The target was a eukaryotic BolA-like protein, possibly a single domain of it, and the binder was an antibody Fv.

Target sequence: MGVSKKVVEAALQSKLNPTFLSVLDTSGGCGASFMVEIASAAFEGKRLLERHRLVNAALADEMKEIHALSVTKALTPQQWQEQAQTSKTS

Starting antibody: VH: QVQLVQSGAEVKKPGASVKVSCKASGYISANDEIHWVRQAPGQRLEWMGDIEIISGKTGYNQKFKGRVTITRDTSASTAYMELSSLRSEDTAVYYCARGDIFALDSWGQGTLVTVSS VL: DIVMTQSPLSLPVTPGEPASISCRSRQSLLDKYGIPTLAWYLQKPGQSPQLLIYKISNRFSGVPDRFSGSGSGTDFTLKISRVEAEDVGVYYCFQTQDGVGTFGGGTKLEIK

The two are predicted to dock like this:
Amino acid sequence: MGVSKKVVEAALQSKLNPTFLSVLDTSGGCGASFMVEIASAAFEGKRLLERHRLVNAALADEMKEIHALSVTKALTPQQWQEQAQTSKTS
Amino acid sequence: QVQLVQSGAEVKKPGASVKVSCKASGYISANDEIHWVRQAPGQRLEWMGDIEIISGKTGYNQKFKGRVTITRDTSASTAYMELSSLRSEDTAVYYCARGDIFALDSWGQGTLVTVSS
Amino acid sequence: DIVMTQSPLSLPVTPGEPASISCRSRQSLLDKYGIPTLAWYLQKPGQSPQLLIYKISNRFSGVPDRFSGSGSGTDFTLKISRVEAEDVGVYYCFQTQDGVGTFGGGTKLEIK
């Protein structure tokens, strides 16, 4: 049965208090797969693997019903602002 | 697609240092890590360390602790690996690779460093 | 460091036949929240390594579907359903579960 996008968003909002959050259902609306981009001060001082662990911990209950979770960005608010302003094509 | 181009081969004497550069052409992401991996002749791949591009935070294989320094220059899209107090057993091809915590999806061409008396 | 042990060290295979390569970690690559960092690389003769499989079982873009990965905990397997001549090289497993990377010892796949 999957999990609604709103439930995933609520859990991440509650546990990580993000300054940016984007959750995409990649299973065609079935709630079985999600892609997450997130910016949170909770990531400050943490290496990328630990940031992924924080996201997975925030979704521990929801992961019981989810087949796949892809965290494509897990940045601090400062890192989020910097990456948005310094994109480069070559 | 990101291409990684490394500096050229080097010949060094024992006790010297070497600094290998790794320039990324194409997309540069703040989420990227640059890893350094070496391979002695006929031997397996050996992970040396990594650097997060946006933060500059590093991790090192303890085997090389004190001798390896990994840095980056984000304005030049270039990472560096410096290995000091060279020994003959440091003769190897040194690779840089780009990726995230899951996978190293782009690899440089390798830089041969030869350490001989 | 998490020691990674591969077997076999050398794997001669007749073209068209399957191949299976084992990788075992000395300690579990699972944590409470199960973030899998196990990946497989191929180094063809004279080339830099190239990514085949990440997160235990995900094929990287452009990798043929004859390659598959599986496993959990301490035991991981790379399978090639039908070996082709272009598959010759040395296969490595790799992990970064505790922030320090380690490669397995490699498995040299050869055509008989």
């Amino acid at each position: 049965m999957g999990v609604s996008k709103k439930v995933v968003e609520a859990a991440l909002q509650s546990k990580l208090n993000p300054t940016f959050l984007s959750v995409l259902d990649t299973s065609g609306g079935c709630g079985a797969s999600f892609m997450v981009e997130i910016a949170s001060a909770a990531f400050e001082g943490k290496r990328l693997l630990e940031r992924h662990r924080l996201v997975n911990a925030a979704l521990a209950d929801e992961m019981k019903e989810i087949h796949a979770l892809s965290v494509t960005k897990a940045l601090t608010p400062q890192q989020w602002q910097e990456q948005a302003q310094t994109s480069k094509t070559s | 697609q990101v291409q990684l181009v490394q500096s050229g081969a080097e010949v060094k004497k024992p006790g010297a240092s070497v600094k290998v550069s790794c320039k990324a052409s194409g997309y540069i992401s703040a989420n990227d890590e640059i890893h350094w991996v070496r391979q002695a002749p006929g031997q397996r791949l050996e992970w040396m360390g990594d650097i997060e591009i946006i933060s500059g935070k590093t991790g090192y294989n303890q085997k090389f602790k004190g001798r390896v320094t990994i840095t980056r220059d984000t304005s030049a899209s270039t990472a560096y690996m410096e290995l000091s107090s060279l020994r003959s057993e440091d003769t190897a091809v040194y690779y840089c690779a780009r990726g995230d915590i899951f996978a190293l999806d782009s690899w440089g061409q390798g830089t041969l460093v030869t350490v001989s008396s | 460091d998490i020691v990674m042990t591969q077997s076999p060290l050398s794997l001669p295979v007749t073209p068209g036949e399957p191949a299976s390569i084992s990788c075992r970690s000395r300690q579990s690559l699972l944590d409470k929240y199960g973030i899998p960092t196990l990946a497989w690389y191929l180094q063809k003769p004279g080339q830099s390594p190239q990514l085949l499989i990440y997160k235990i079982s995900n094929r990287f873009s452009g990798v043929p579907d004859r390659f598959s990965g599986s496993g959990s905990g301490t035991d991981f397997t790379l399978k090639i359903s039908r070996v082709e001549a272009e598959d010759v090289g040395v296969y490595y497993c790799f992990q970064t579960q505790d922030g320090v990377g380690t490669f397995g010892g490699g498995t040299k796949l050869e055509i008989k």

The site centred on a loop running from Gly45 to Arg47 and the helical stretch from Leu48 to Ala57, with a strand region around Lys73 alongside. It offered a mix of positive charges and hydrophobic side chains. Residues are numbered sequentially along each chain, not by an antibody numbering scheme. All structures and outcomes here were computational predictions about the binding interface, not measurements.

## Variant 1: heavy-chain Glu52

The heavy-chain p.Glu52Ser mutant was predicted to bind far less avidly than the running best, at this point the starting antibody. In CDR-H2, Glu52 had packed against target Arg47 and Leu48, formed a salt bridge with Arg47 and hydrogen-bonded to the Leu48 backbone. With serine, the complex could not be modelled reliably. A short, neutral side chain probably lacked both the reach and the charge for those jobs.

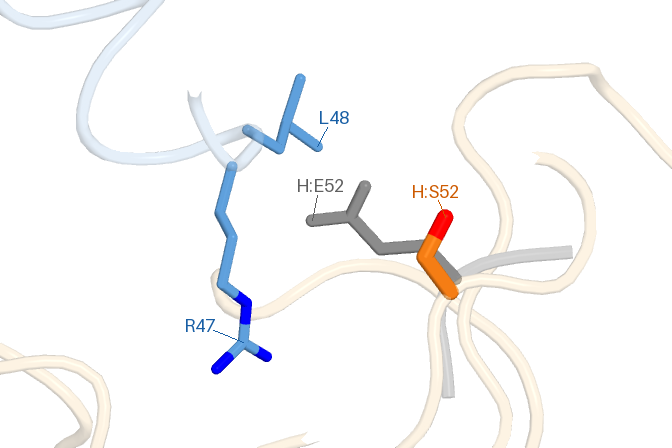
Heavy-chain p.Glu52Ser beside target Arg47 and Leu48, with the old side chain in gray, the new one in orange and target residues in blue. Dashes in these pictures mark polar contacts in a single prediction; the description keeps to bonds found in a majority of the models.

## Variant 2: heavy-chain Asp50 and light-chain Gln97

Heavy-chain p.Asp50Glu + light-chain p.Gln97Ile gave a predicted loss of affinity. Asp50 had formed a salt bridge with target Arg47, while the backbone of Gln97, in CDR-L3, had hydrogen-bonded to target Arg53. The variant had no trustworthy pose. A longer acid or a branched hydrophobic residue might each have disturbed the fit, but their effects could not be separated.

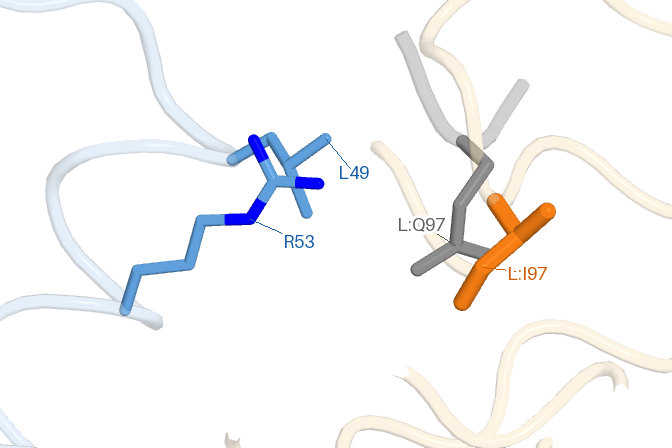
Light-chain p.Gln97Ile with target Leu49 and Arg53.

## Variant 3: heavy-chain Gly59

With heavy-chain p.Gly59Arg, predicted binding held about steady. Glycine had only grazed target Arg47, whereas arginine packed against it, bringing two positive charges together. The heavy-chain Thr58 backbone lost its hydrogen bond to Arg47, and the light-chain Tyr33 backbone gained one to target Asn56. These changes may have roughly cancelled.

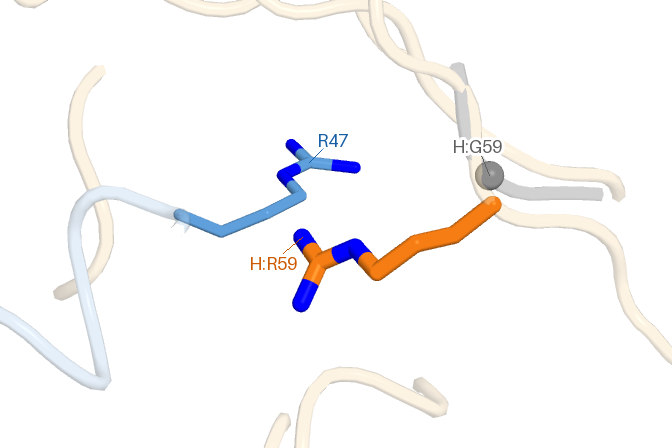
Heavy-chain p.Gly59Arg with target Arg47.

## Variant 4: heavy-chain Gly59 again

As a result of heavy-chain p.Gly59Asp, predicted affinity stayed much the same. Aspartate made a salt bridge with target Arg47, but the Thr58 hydrogen bond disappeared again, as did packing between heavy-chain Glu33 and target Leu48. Since opposite charges fared alike, charge seemed to matter little at this position. Glycine stayed.

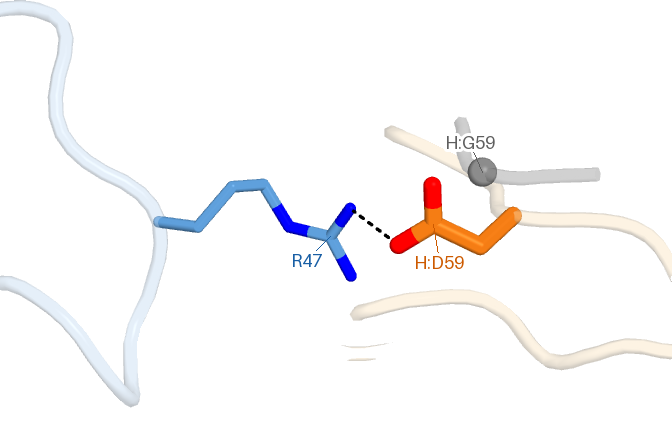
Heavy-chain p.Gly59Asp with target Arg47.

## Variant 5: light-chain Tyr33

The light-chain p.Tyr33Phe mutant was expected to bind more avidly than the running best, and replaced it. In CDR-L1, tyrosine had rested against target Asn56 and Ala57, while phenylalanine lay against Arg53 and Ala57. Removing the hydroxyl may have let the ring settle better along the helix. Elsewhere, heavy-chain Asn31 gained a hydrogen bond to the target Val71 backbone, and heavy-chain Ile54 picked up contact with target Leu75.

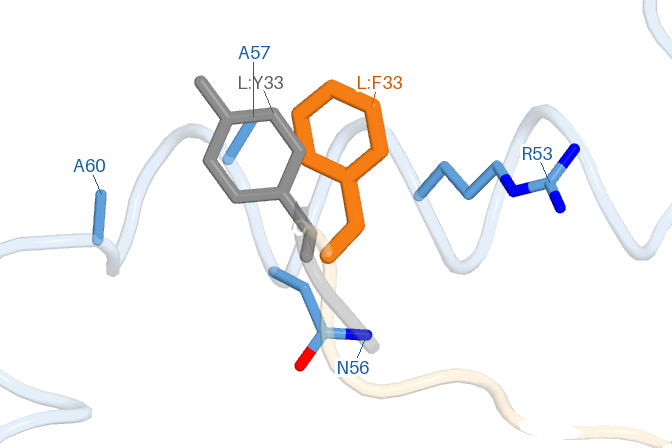
Light-chain p.Tyr33Phe with target Arg53, Asn56, Ala57 and Ala60.

## Variant 6: heavy-chain Ile54

Heavy-chain p.Ile54Gly brought a large predicted loss of affinity. Isoleucine had packed against target Leu75 and Gln79, and without it no dependable pose emerged. Glycine removes a hydrophobic side chain and loosens the backbone, and either change could have unsettled CDR-H2.

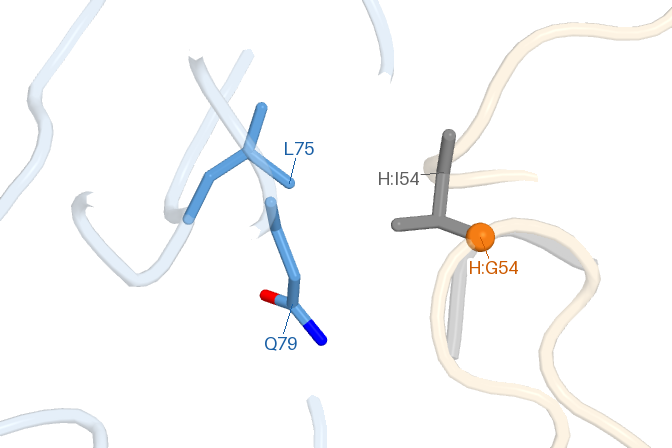
Heavy-chain p.Ile54Gly, laid onto the earlier design's pose, with target Leu75 and Gln79.

## Variant 7: light-chain Ile35

With light-chain p.Ile35Leu, modelled binding improved, making this the running best. Both side chains touched target Leu49, His52, Arg53 and Asn56, and heavy-chain Ile54 actually lost contact with Leu75. The contacts therefore did not explain the gain, though leucine's different branching may have fitted the helix better.

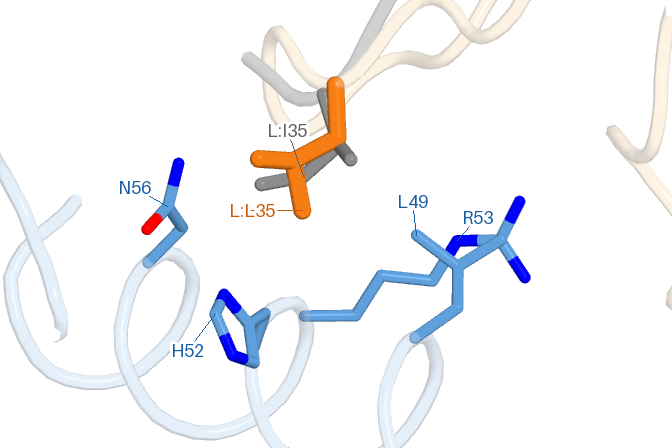
Light-chain p.Ile35Leu with target Leu49, His52, Arg53 and Asn56.

## Variant 8: light-chain Thr96

As a result of light-chain p.Thr96Arg, predicted affinity increased, and the mutation was carried forward. Threonine, in CDR-L3, had just brushed target Leu49. Arginine instead sat near target Arg47, a normally repulsive pairing, and heavy-chain Asn31 lost a hydrogen bond to the target Thr72 backbone. Neither change accounted for the improvement.

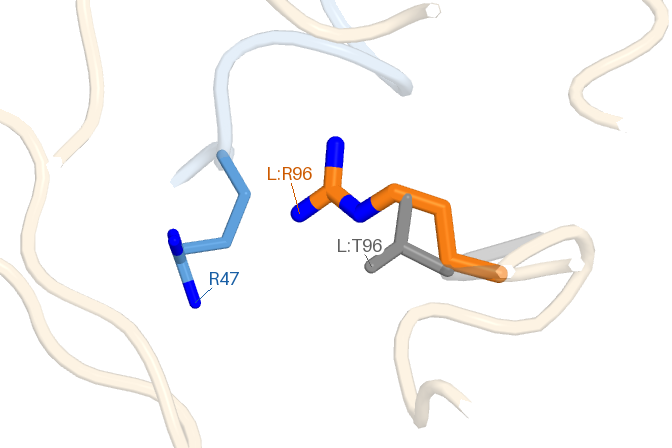
Light-chain p.Thr96Arg with target Arg47.

## Variant 9: light-chain Asp31

The light-chain p.Asp31Ala mutant was predicted to bind less avidly than the running best. Aspartate had formed a salt bridge with target Arg53, while alanine made no lasting contact. The likely cost was leaving that arginine without its acidic partner in CDR-L1.

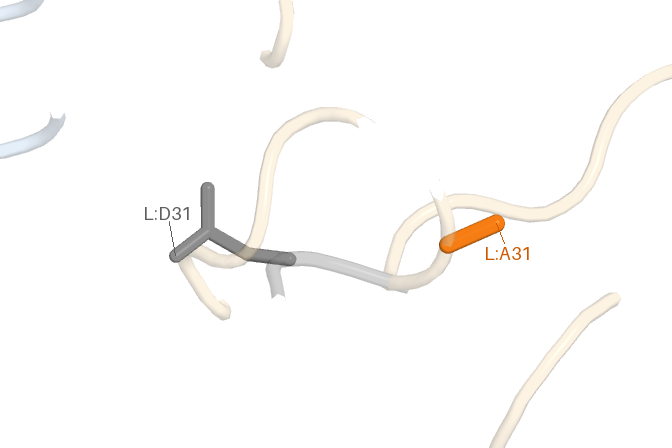
Light-chain p.Asp31Ala, with the old binder laid onto the new pose and no target residue close enough to be drawn.

## Variant 10: light-chain Arg96

Light-chain p.Arg96Asn gave a predicted drop in affinity. Asparagine removed the like charge near target Arg47 and only skimmed Leu49, much as threonine had. Heavy-chain Asn31 regained its Thr72 hydrogen bond, and heavy-chain Ile54 gained packing against target Gln79. Arginine thus beat both smaller polar residues for reasons the contacts did not reveal, and it stayed.

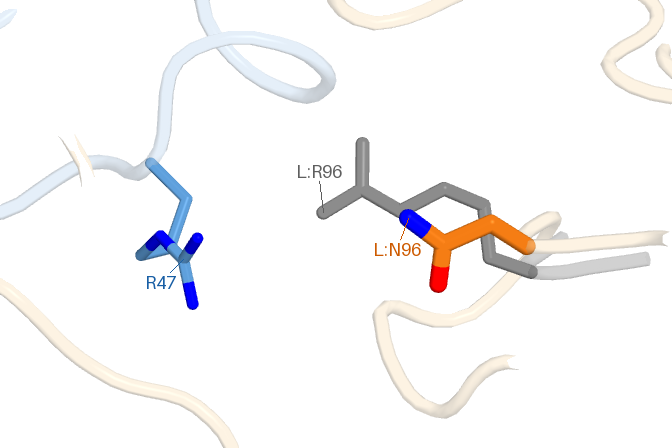
Light-chain p.Arg96Asn with target Arg47.

## Variant 11: heavy-chain Glu52 again

With heavy-chain p.Glu52Met, predicted binding weakened sharply. As with serine, no reliable pose was found. Methionine has roughly glutamate's reach but cannot reproduce its salt bridge to target Arg47 or its strong hydrogen bond to the Leu48 backbone. Together, the two variants suggested that the carboxylate mattered, and length alone was not enough.

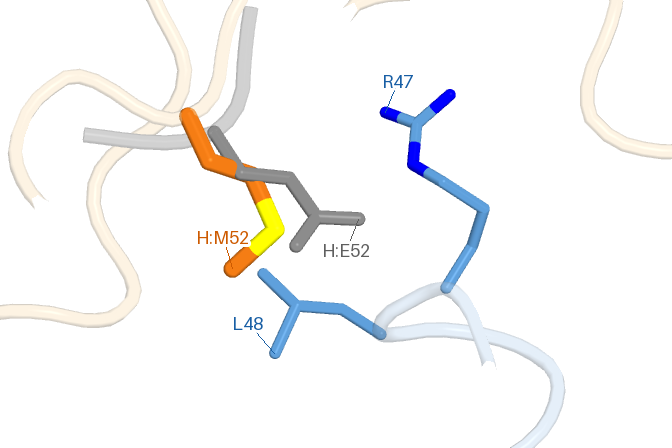
Heavy-chain p.Glu52Met, laid onto the earlier design's pose, with target Arg47 and Leu48.

## Variant 12: heavy-chain Asp50

As a result of heavy-chain p.Asp50Gly, computed affinity fell steeply. Glycine made no steady contact where aspartate had paired with target Arg47. Heavy-chain Glu52 also lost its salt bridge to Arg47, light-chain Arg96 no longer lay near that residue, and the light-chain Gln97 backbone lost its hydrogen bond to Arg53. Asp50 appeared to hold Arg47 in place for a wider network.

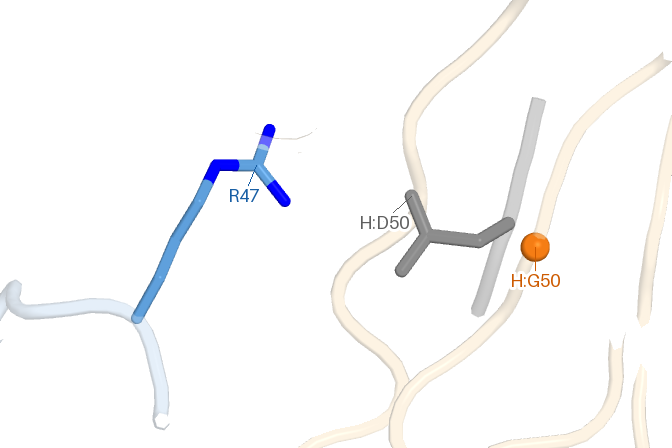
Heavy-chain p.Asp50Gly with target Arg47.

## Variant 13: light-chain Gly34

The light-chain p.Gly34His mutant was expected to bind less avidly than the running best. Glycine had made only glancing contact with target Asn56. Histidine reached target Met63, but neighbouring light-chain Phe33 lost its packing against Arg53. The added bulk may have shifted CDR-L1, trading a useful contact for a peripheral one.

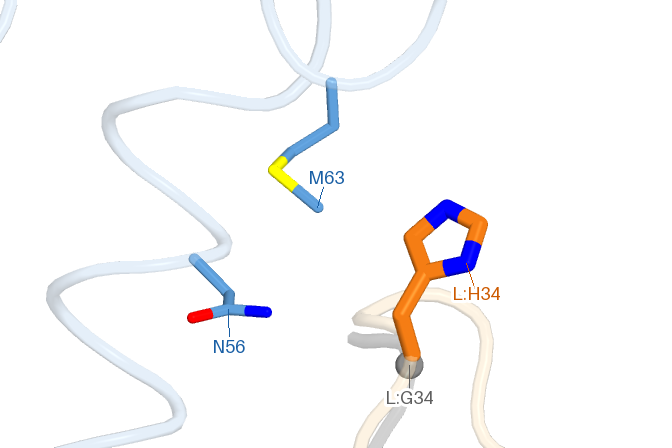
Light-chain p.Gly34His with target Asn56 and Met63.

## Variant 14: heavy-chain Leu104 and light-chain Gly99

Heavy-chain p.Leu104Ile + light-chain p.Gly99Asp gave a predicted affinity gain and became the running best. Position 104, in CDR-H3, made no steady target contact before or after. Gly99 had made none either, but Asp99 formed a salt bridge with target Arg47 and packed against Leu49. Heavy-chain Lys57 gained contact with target Lys46 and a backbone hydrogen bond to Arg47, while the Thr58 hydrogen bond and light-chain Leu35's contact with Leu49 were lost. The new salt bridge was a plausible contributor, but neither mutation was tried alone.

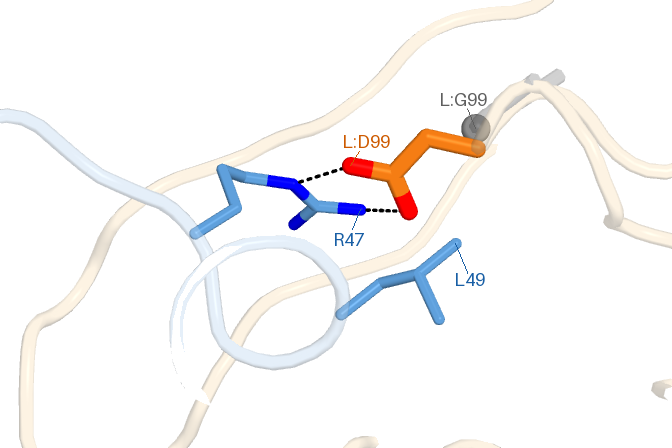
Light-chain p.Gly99Asp with target Arg47 and Leu49.

## Variant 15: light-chain Asp99

With light-chain p.Asp99Tyr, predicted binding weakened greatly. Tyrosine packed against target Arg47 and Leu49 and hydrogen-bonded to the target Glu50 backbone, but gave up the salt bridge. Heavy-chain Lys57 lost its recently gained contacts, although heavy-chain Glu33 paired with Arg47 and light-chain Leu35 touched Leu49 again. A small acid seemed to suit this spot much better than a bulky ring.

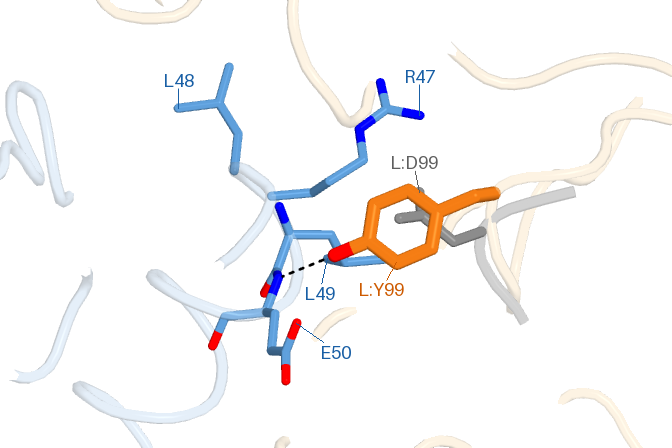
Light-chain p.Asp99Tyr with target Arg47, Leu48, Leu49 and Glu50.

## The resulting design

The best design overall was variant 14, carrying heavy-chain p.Leu104Ile + light-chain p.Tyr33Phe + p.Ile35Leu + p.Thr96Arg + p.Gly99Asp. It was predicted to bind far better than the starting antibody, with a confidently modelled interface.

Final antibody: VH: QVQLVQSGAEVKKPGASVKVSCKASGYISANDEIHWVRQAPGQRLEWMGDIEIISGKTGYNQKFKGRVTITRDTSASTAYMELSSLRSEDTAVYYCARGDIFAIDSWGQGTLVTVSS VL: DIVMTQSPLSLPVTPGEPASISCRSRQSLLDKFGLPTLAWYLQKPGQSPQLLIYKISNRFSGVPDRFSGSGSGTDFTLKISRVEAEDVGVYYCFQRQDDVGTFGGGTKLEIK

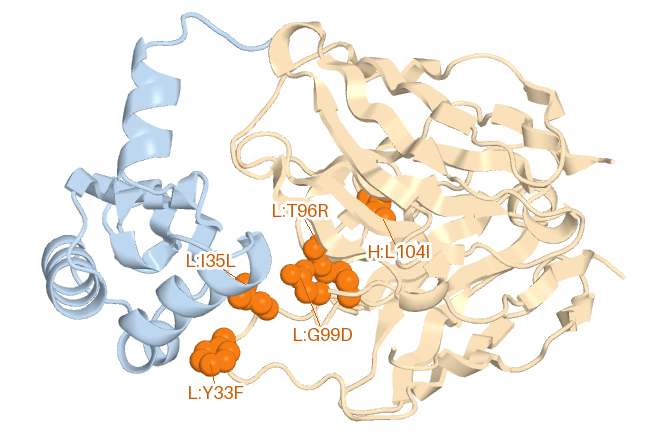
The whole final complex, with the target in pale blue, the binder in pale orange and side chains that differ from the start as orange spheres.

## What this target wanted

Above all, the predictions favoured acidic partners for the target's arginines: heavy-chain Asp50 and Glu52 and light-chain Asp99 around Arg47, and light-chain Asp31 at Arg53. Placement mattered, since another acid at heavy-chain 59 brought no gain. Light-chain Arg96 was also favoured, despite its like charge.

Along the helix, the models preferred hydrophobic packing from light-chain Phe33 and Leu35. Heavy-chain Ile101, never mutated, covered target Leu48, Leu49 and His52. Heavy-chain Ile54 was worth keeping over glycine, even though it made no steady target contact in the final model.

The predictions argued against neutralising those four acids, or putting histidine at light-chain 34 or tyrosine at light-chain 99. New contacts did not pay when they came at the expense of the interactions with Arg47 and Arg53.